Antibody substitutions against a DUF2726 domain-containing protein

The target is a DUF2726 domain-containing protein: MPLGCLASLFGLRDAPTPASPPSSPPPAEKRVPDSLPVAARRYFFSADENAFFRALEDALVGTGYRAFPNVRLNDLFTITDPAERGAVLGRLRDKHVDFVIVDAADHFRPLLAIELDGQSHRKAEQQYRDSVKDVIFRSGGLKLLRLPSRRYAVAELRGVLEREGLRGPR

The starting binder is an antibody Fv: VH: QITLKESGPTLVKPTQTLTLTCTVSGFSLLLPMVNWIRQPPGKALEWLGVIIVGGYTNYNAAFMSRLTITKDNSKNQVVLTMNNMDPVDTATYYCARKTDNDDSPALAYWGQGTLVTVSS VL: DIQMTQSPSSLSASVGDRVTITCKASQDIDDDLAWYQQKPGKAPKLLIYDASTRATGVPDRFSGSGYGTDFTFTISSLQPEDIATYFCQQNDVWPFTFGQGTKLEIK

Here is the predicted structure of the unmutated complex.
Amino acid sequence: MPLGCLASLFGLRDAPTPASPPSSPPPAEKRVPDSLPVAARRYFFSADENAFFRALEDALVGTGYRAFPNVRLNDLFTITDPAERGAVLGRLRDKHVDFVIVDAADHFRPLLAIELDGQSHRKAEQQYRDSVKDVIFRSGGLKLLRLPSRRYAVAELRGVLEREGLRGPR
Amino acid sequence: QITLKESGPTLVKPTQTLTLTCTVSGFSLLLPMVNWIRQPPGKALEWLGVIIVGGYTNYNAAFMSRLTITKDNSKNQVVLTMNNMDPVDTATYYCARKTDNDDSPALAYWGQGTLVTVSS
Amino acid sequence: DIQMTQSPSSLSASVGDRVTITCKASQDIDDDLAWYQQKPGKAPKLLIYDASTRATGVPDRFSGSGYGTDFTFTISSLQPEDIATYFCQQNDVWPFTFGQGTKLEIK
């Protein structure tokens, strides 16, 4: 059991606020309520994501590239056909990719997106979600590399990145 | 308003190729998952296949050798082609779209269905 | 392929009765189970998805439960308009597969 799942047990002083207002809330607040039922996550990454990100950063030392985690697709792509804006915009806003490699020497231009695939992709719903991302990246001209979620050696990642056309350390 | 409607021939001779068109309205075919399902008279529903984003398809193995599903986003059409029809293929054919919930592929929107009879 | 076995195949009940239909999957499908209602000459109508979530506009008397391989569909108080055939369907993996159906009649 990850420690983050138990954080709410120790957070009696930090217990989530009620989802609804007090039992007698008149006059009702029509704007932002006084509090919302939220708490900070204990960890940003899963264990595999954490290890991958550390190895990825090490693989990029001396290359002039950087890695950004958990990038929203709306920050990577623009919609080119106004007629399809409604169908597409929500999908860009609601979806993320695990990592993006950018060229720091060229205004942080996106070069390669990386998705860590964890469980089997046998489920129909997951295949659908994967296909939406694949089409967005293909249409937008940014490559999406899918890798199994596991531990990677730094040298292994350097090899992967070189096969994708990224230069090694100088 | 989301609608789907199947159209095509209602009578097909054995060995001929069936072509059915599902015309959709109220949503874009760029992103949705559209399925073809059939129901022989008095029998259970049979899933034939699906076309999803990017034109990727998945077919029921029982029909895969003679089944093709394509789409034309500009015409709002999904097309089923089934070769070498046999009298056992007599059924009502439906097209159906998944729910609006991206996490569920359950079939929330159905066409009215079209009965296809295969006989000499 | 995942087989879906419904029980019973037909059922006769009175208005106001509690009706229960079961569906068993040949392997673990988590909660990826839907229930449909089909009236004669009509397309199926989605009632329940994800085993227990009612589709929009479906009356509260319809409910579902289960996880893994064993699923239950319940009509808490049968109404005359509920005469139909009911199907379960797994949507965990391709190909999607349906139960053989339960024909529900009013006594």

The site is largely helical. Target Tyr128, Val132 and Val135 offer nonpolar surface, while Arg91, Lys95, Arg129 and the loop residue Lys123 offer positive charge. Binder residues carry H: or L: for the heavy or light chain, numbered sequentially along each, and unprefixed residues belong to the target. Every structure and outcome here is a model's prediction, untested by experiment.

Each mutant is built on and compared with the incumbent, the best design so far, which is initially the starting Fv.

1. Q: What does L:N91M do in CDR-L3? A: By the model, binding is about as likely as before, so the incumbent stays. L:Asn91 only grazes Ala124, and methionine finds no lasting contact, so little changes at the interface.

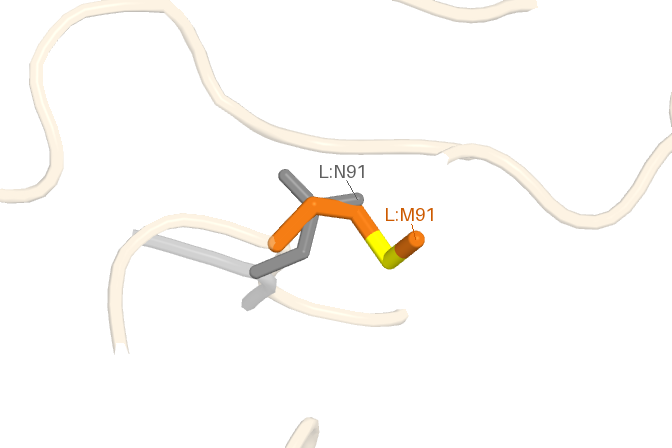
L:N91M, with the old side chain gray and the new one orange; target residues, blue in other close-ups, are too distant to appear. In every panel, a dashed line is a polar contact in that particular model; some don't hold up in repeat predictions, and the text doesn't count them.

2. Q: How does H:S28G/H:M33I/H:N58Q/H:S104F fare? A: This mutant is far less likely to bind, by the model. The original residues hydrogen-bond to Glu84 (H:Ser28), rest against Tyr128 (H:Met33) and brush Gln127 and Glu125 (H:Asn58 and H:Ser104). Glycine lacks serine's hydroxyl, but without a reliable mutant structure the cause stays open.

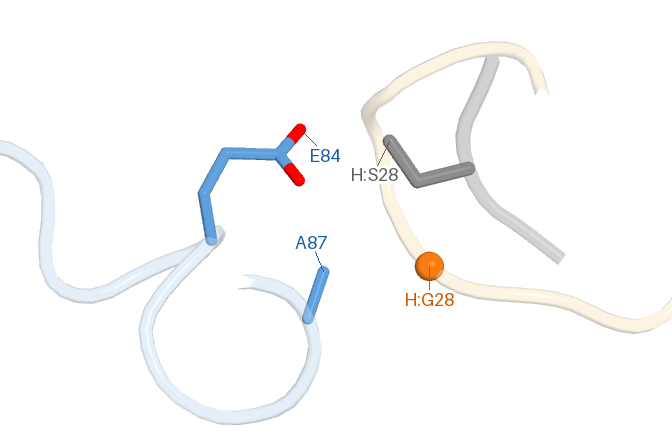
H:S28G overlaid on the incumbent's pose, beside target Glu84 and Ala87.

3. Q: What about H:D103R/L:D30W/L:W94V? A: The model makes binding far less likely and cannot place the mutant reliably. H:Asp103 and L:Asp30 form salt bridges with Arg129 and Lys123 respectively, while L:Trp94 contacts Ala124 and Gln127. Removing both acids and putting a positive charge near Arg129 plausibly spoils the charge match.

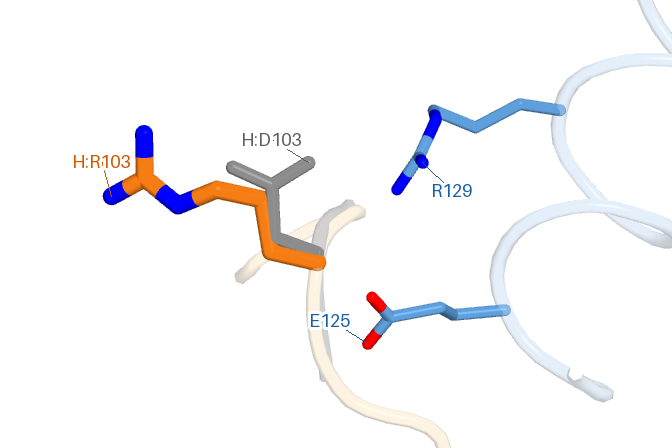
H:D103R overlaid on the incumbent's pose, with target Glu125 and Arg129.

4. Q: What follows from H:S28Y/H:D102E/L:D30Q? A: Binding is less likely, by the model. The substitutions alter the partner of Glu84, lengthen the acid bridging Arg91 and Lys95, and neutralize a partner of Lys123. The new pose is uncertain, and any of the three could be responsible.

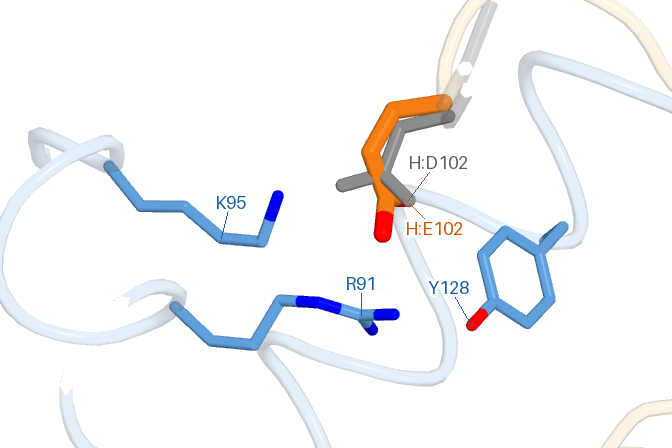
H:D102E overlaid on the incumbent's pose, with target Arg91, Lys95 and Tyr128.

5. Q: What does H:V53P do in CDR-H2? A: The mutant is far more likely to bind, by the model, and becomes the incumbent. Proline keeps valine's packing against Tyr128, Ser131 and Val132 but gives up Val135, while H:Leu31 gains Val132 and Val135. Because proline restricts the backbone, it may hold the loop in a shape that suits this helix.

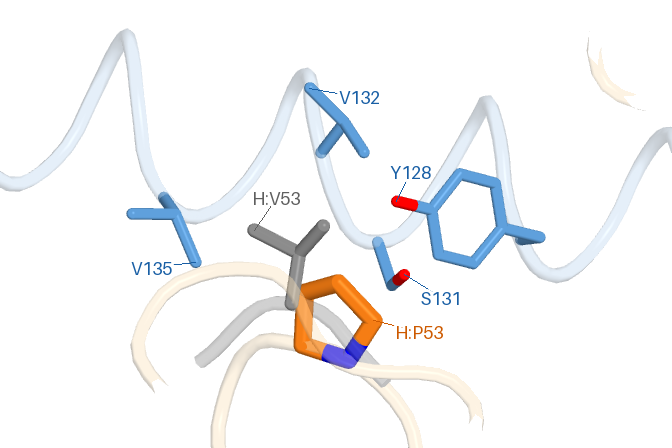
H:V53P with target Tyr128, Ser131, Val132 and Val135.

6. Q: How does H:L31N/H:P53W/H:G54Q/L:D32K compare? A: The model finds it far less likely to bind, with no dependable pose. H:Leu31 and H:Pro53, both against Val132, turn polar and bulky respectively, and H:Gly54 gains a side chain near Val135. L:Asp32, paired with Lys123, reverses charge. Both packing and electrostatics may suffer.

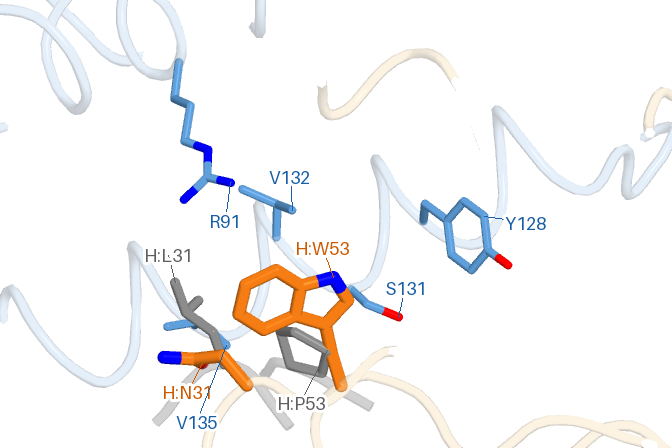
H:P53W and H:L31N with target Arg91, Tyr128, Ser131, Val132 and Val135.

7. Q: What about H:T99I in CDR-H3? A: The modelled chance of binding hardly moves, and the incumbent stays. Neither threonine nor isoleucine keeps in touch with the target, which probably explains the indifference.

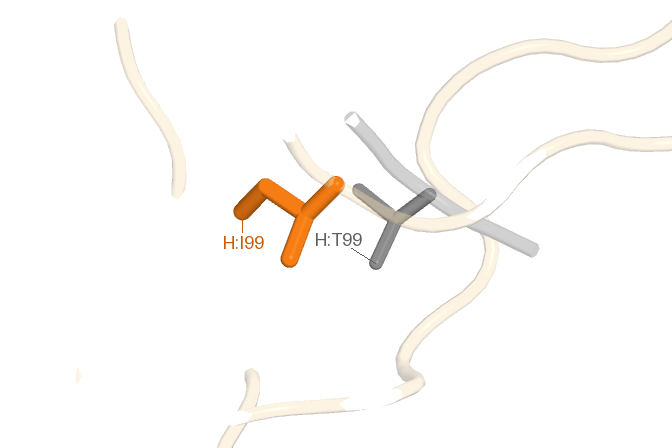
H:T99I, with no target residue near enough to draw.

8. Q: How does H:P32Y/H:G54N/L:W94F fare? A: Binding becomes far more likely, by the model, and all three substitutions carry forward. H:Tyr32 hydrogen-bonds to Arg91, where proline only brushes Tyr128. H:Asn54 hydrogen-bonds to Ser131 and Asp134, where glycine merely skims Val135 and Arg138. L:Phe94 keeps Ala124 and trades a hydrogen bond to Gln127 for packing. Nearby, H:Leu31 leaves Val132 and Val135 for Ala87, H:Leu30 picks up Val135, and H:Ile52 loses Tyr128. The new polar contacts may drive the gain, but no substitution is isolated.

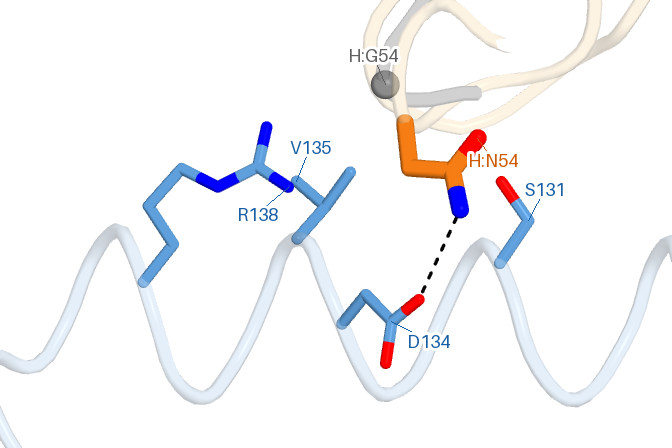
H:G54N with target Ser131, Asp134, Val135 and Arg138.

9. Q: What follows from H:L31I/H:N54R/L:D92Y? A: By the model, this mutant is far less likely to bind, and its pose is unresolved. Isoleucine reshapes the side chain against Ala87, and arginine may be too long for the hydrogen bonds of H:Asn54. Tyrosine cannot reproduce the salt bridge from L:Asp92 to Lys123.

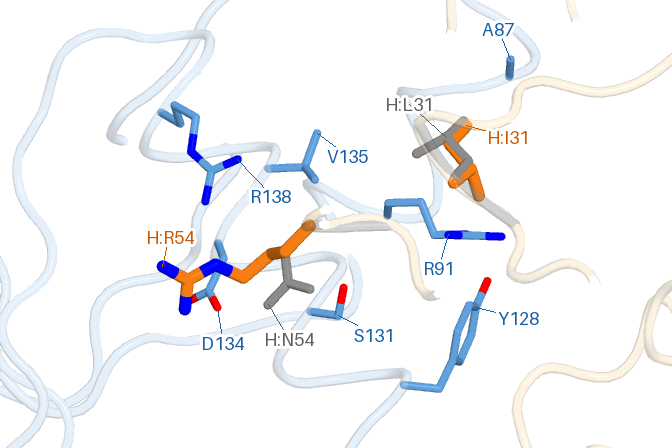
H:N54R and H:L31I overlaid on the incumbent's pose, near target Ala87, Tyr128, Ser131 and Asp134.

10. Q: What does H:D102E do alone? A: It leaves binding about equally likely in the model and is not kept. Glutamate preserves the salt bridges to Arg91 and Lys95 and adds packing against Arg91. Either acid seems acceptable, suggesting that mutant 4 suffers from its other substitutions, although its background differs.

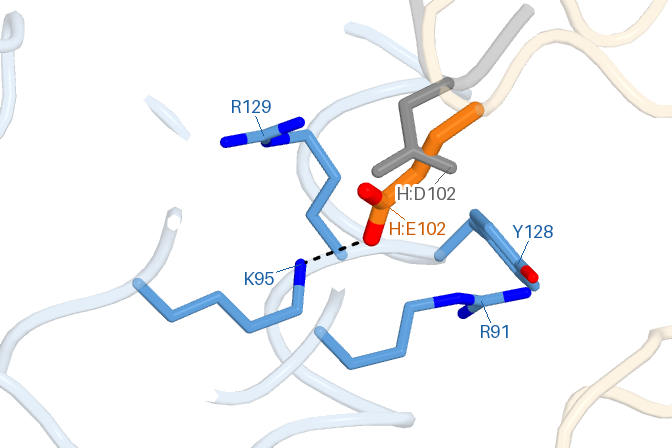
H:D102E with target Arg91, Lys95, Tyr128 and Arg129.

11. Q: How does H:M33L/H:I52F/H:P105M compare? A: The model rates it about as likely to bind, so the incumbent stands. H:Leu33 keeps Tyr128, H:Phe52 reaches beyond Ser131 to Gln127 and Tyr128, and H:Met105 covers Ala124, Glu125 and Tyr128, where proline only grazes Glu125. However, H:Asn54 loses its hydrogen bonds to Ser131, perhaps offsetting the extra packing.

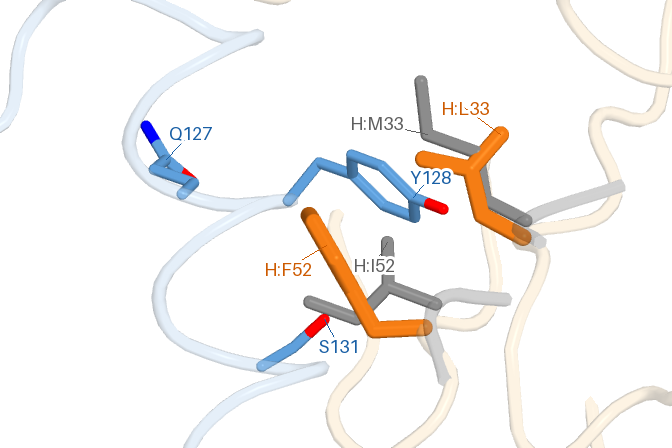
H:I52F and H:M33L with target Gln127, Tyr128 and Ser131.

12. Q: What does H:L31Q do in CDR-H1? A: It makes binding less likely, by the model. Glutamine retains the backbone hydrogen bond to Tyr128 and exchanges packing against Ala87 for packing and hydrogen bonds with Arg91. Those bonds may not repay the cost of stripping water from an amide where leucine fits.

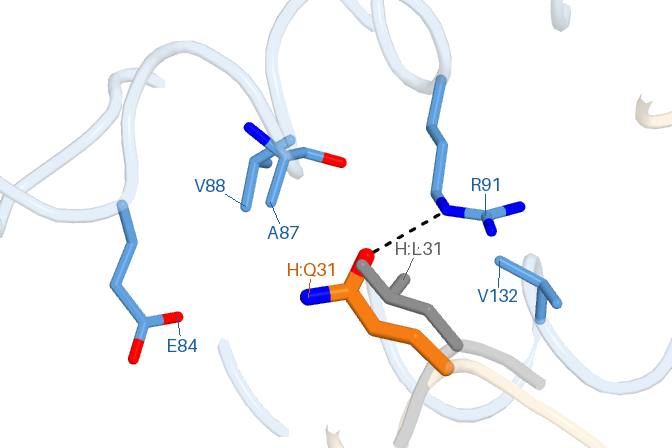
H:L31Q with target Glu84, Ala87, Val88, Arg91 and Val132.

13. Q: What about H:M33G/H:I52L/H:D102E? A: The predicted likelihood of binding is essentially unchanged, and the incumbent remains. H:Gly33 nearly lets go of Tyr128 and H:Leu31 loses its backbone bond there, but H:Leu52, H:Asn35 and H:Pro105 now engage that tyrosine, possibly compensating. H:Glu102 keeps the Lys95 bridge, loses Arg91, and lies against Arg129 and near Asp94.

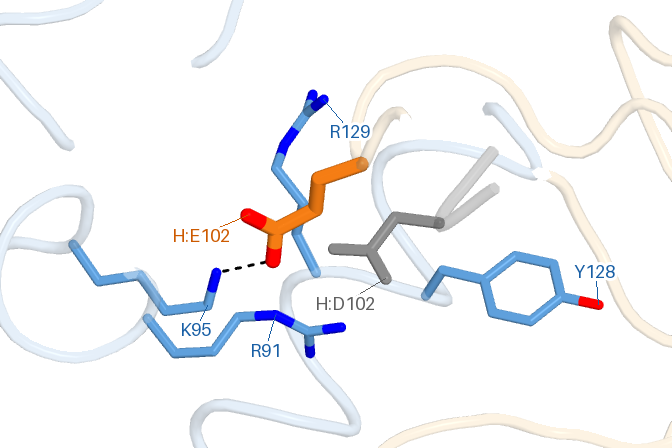
H:D102E in this combination, with target Arg91, Lys95, Tyr128 and Arg129.

14. Q: How does H:L31N/H:N54P/H:K98E/H:D102G fare? A: Binding is far less likely in the model, which offers no trustworthy pose. The side chains resting on Ala87 (H:Leu31) and Tyr128 (H:Lys98) change character, the amide serving Ser131 and Asp134 disappears, and so does the acid bridging Arg91 and Lys95. Several losses probably add up.

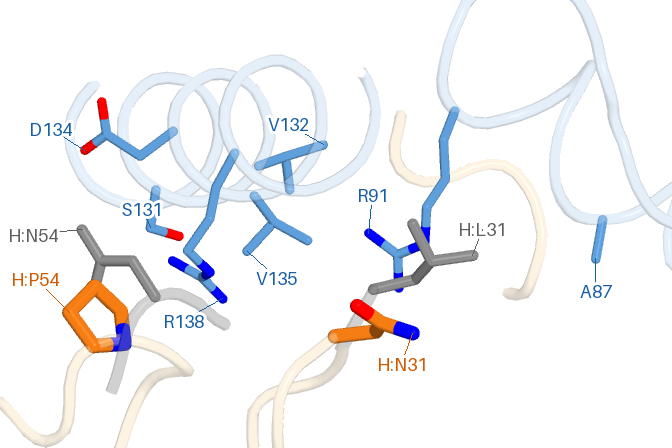
H:L31N and H:N54P near target Ala87, Arg91, Ser131 and Asp134.

15. Q: What follows from H:P53T/H:D103T/L:N91E/L:V93L? A: The model judges this mutant far less likely to bind. H:Thr53 keeps Tyr128 but replaces packing against Ser131 and Val132 with hydrogen bonds. H:Thr103 touches Glu125 instead of bridging to Arg129. L:Glu91 still only grazes Ala124, and L:Leu93 firms up a light contact with Lys123. Losing the proline and the salt bridge are plausible causes, though neither is isolated.

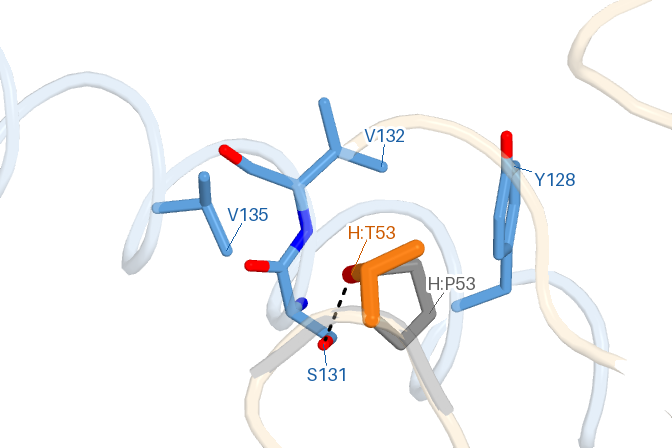
H:P53T with target Tyr128, Ser131, Val132 and Val135.

16. Q: What about H:M33G/H:D102E/H:D103S/L:D30E? A: By the model, binding is far less likely, and the pose shifts. H:Gly33 loses Tyr128, and H:Glu102 bridges Lys95 and Lys133, leaving Arg91 and approaching Asp130. H:Ser103 holds Arg129 only through a backbone hydrogen bond, while L:Glu30 loses Lys123. Since mutant 13 tolerates the first two substitutions, suspicion falls on the last two.

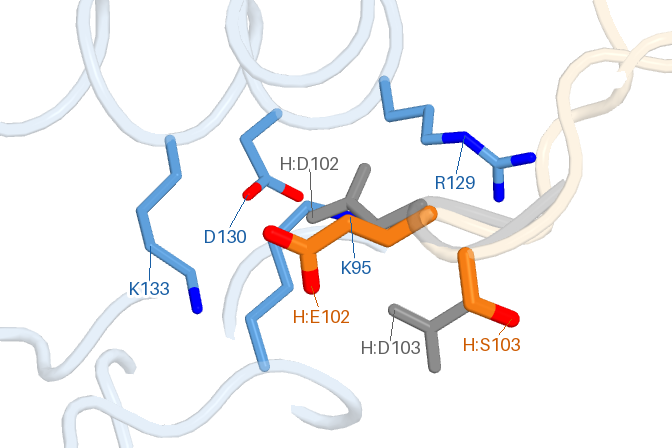
H:D102E and H:D103S with target Lys95, Arg129, Asp130 and Lys133, the incumbent overlaid on the new pose.

17. Q: How does H:I52F/H:Y56K/H:D102E/H:P105M compare? A: It is more likely to bind, by the model, and becomes the incumbent. H:Phe52 and H:Met105 add packing around Tyr128 as in mutant 11, and H:Asn54 again loses its Ser131 hydrogen bonds. H:Glu102 now touches Tyr128 and bridges Arg129 as well as Arg91 and Lys95, despite nearby Asp94. Neither H:Tyr56 nor H:Lys56 makes a lasting contact. The other three substitutions appear in earlier neutral mutants, so the gain may reflect their combination or an indirect effect of the lysine.

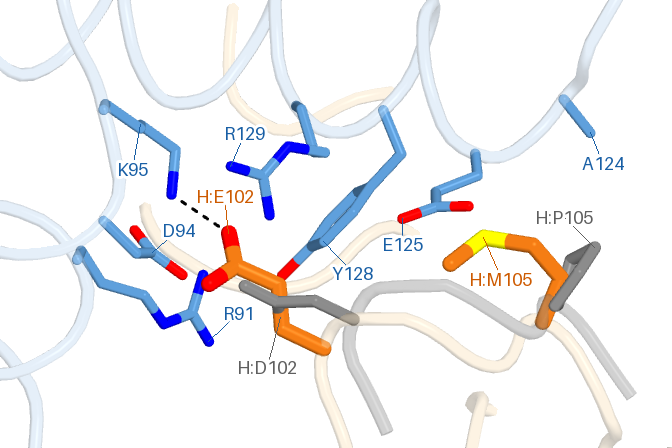
H:D102E and H:P105M with target Arg91, Asp94, Lys95, Ala124, Glu125, Tyr128 and Arg129.

Mutant 17 is the best overall and, by the model, far more likely to bind than the start. It carries H:P32Y/H:I52F/H:V53P/H:G54N/H:Y56K/H:D102E/H:P105M/L:W94F.

Final sequence: VH: QITLKESGPTLVKPTQTLTLTCTVSGFSLLLYMVNWIRQPPGKALEWLGVIFPNGKTNYNAAFMSRLTITKDNSKNQVVLTMNNMDPVDTATYYCARKTDNEDSMALAYWGQGTLVTVSS VL: DIQMTQSPSSLSASVGDRVTITCKASQDIDDDLAWYQQKPGKAPKLLIYDASTRATGVPDRFSGSGYGTDFTFTISSLQPEDIATYFCQQNDVFPFTFGQGTKLEIK

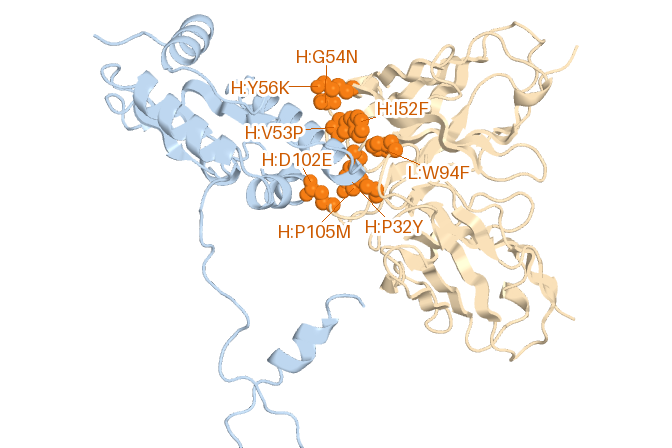
The final complex, with the target pale blue, the binder pale orange and side chains that differ from the start as orange spheres.

The predictions favor nonpolar packing around Tyr128, flanked by acids facing the target's basic residues. The clearest preferences, each shown by a single substitution, are H:Pro53 over valine and H:Leu31 over glutamine. H:Met33, H:Phe52, H:Lys98 and H:Met105 also surround Tyr128, although extra packing there does not guarantee a gain. H:Tyr32 and H:Asn54 supply hydrogen bonds to Arg91 and Asp134, and are favored as a group with L:Phe94, which lies against Ala124 and Gln127.

For charge, the model favors an acid at H:102 facing Arg91 and Lys95, H:Asp103 facing Arg129, and L:Asp30, L:Asp32 and L:Asp92 around Lys123. Every mutant replacing one of those four aspartates fares worse, though always alongside other substitutions. The predictions therefore argue against removing or reversing these charges, and against trading the nonpolar contacts of H:Leu31 and H:Pro53 for polar ones, even when new hydrogen bonds appear.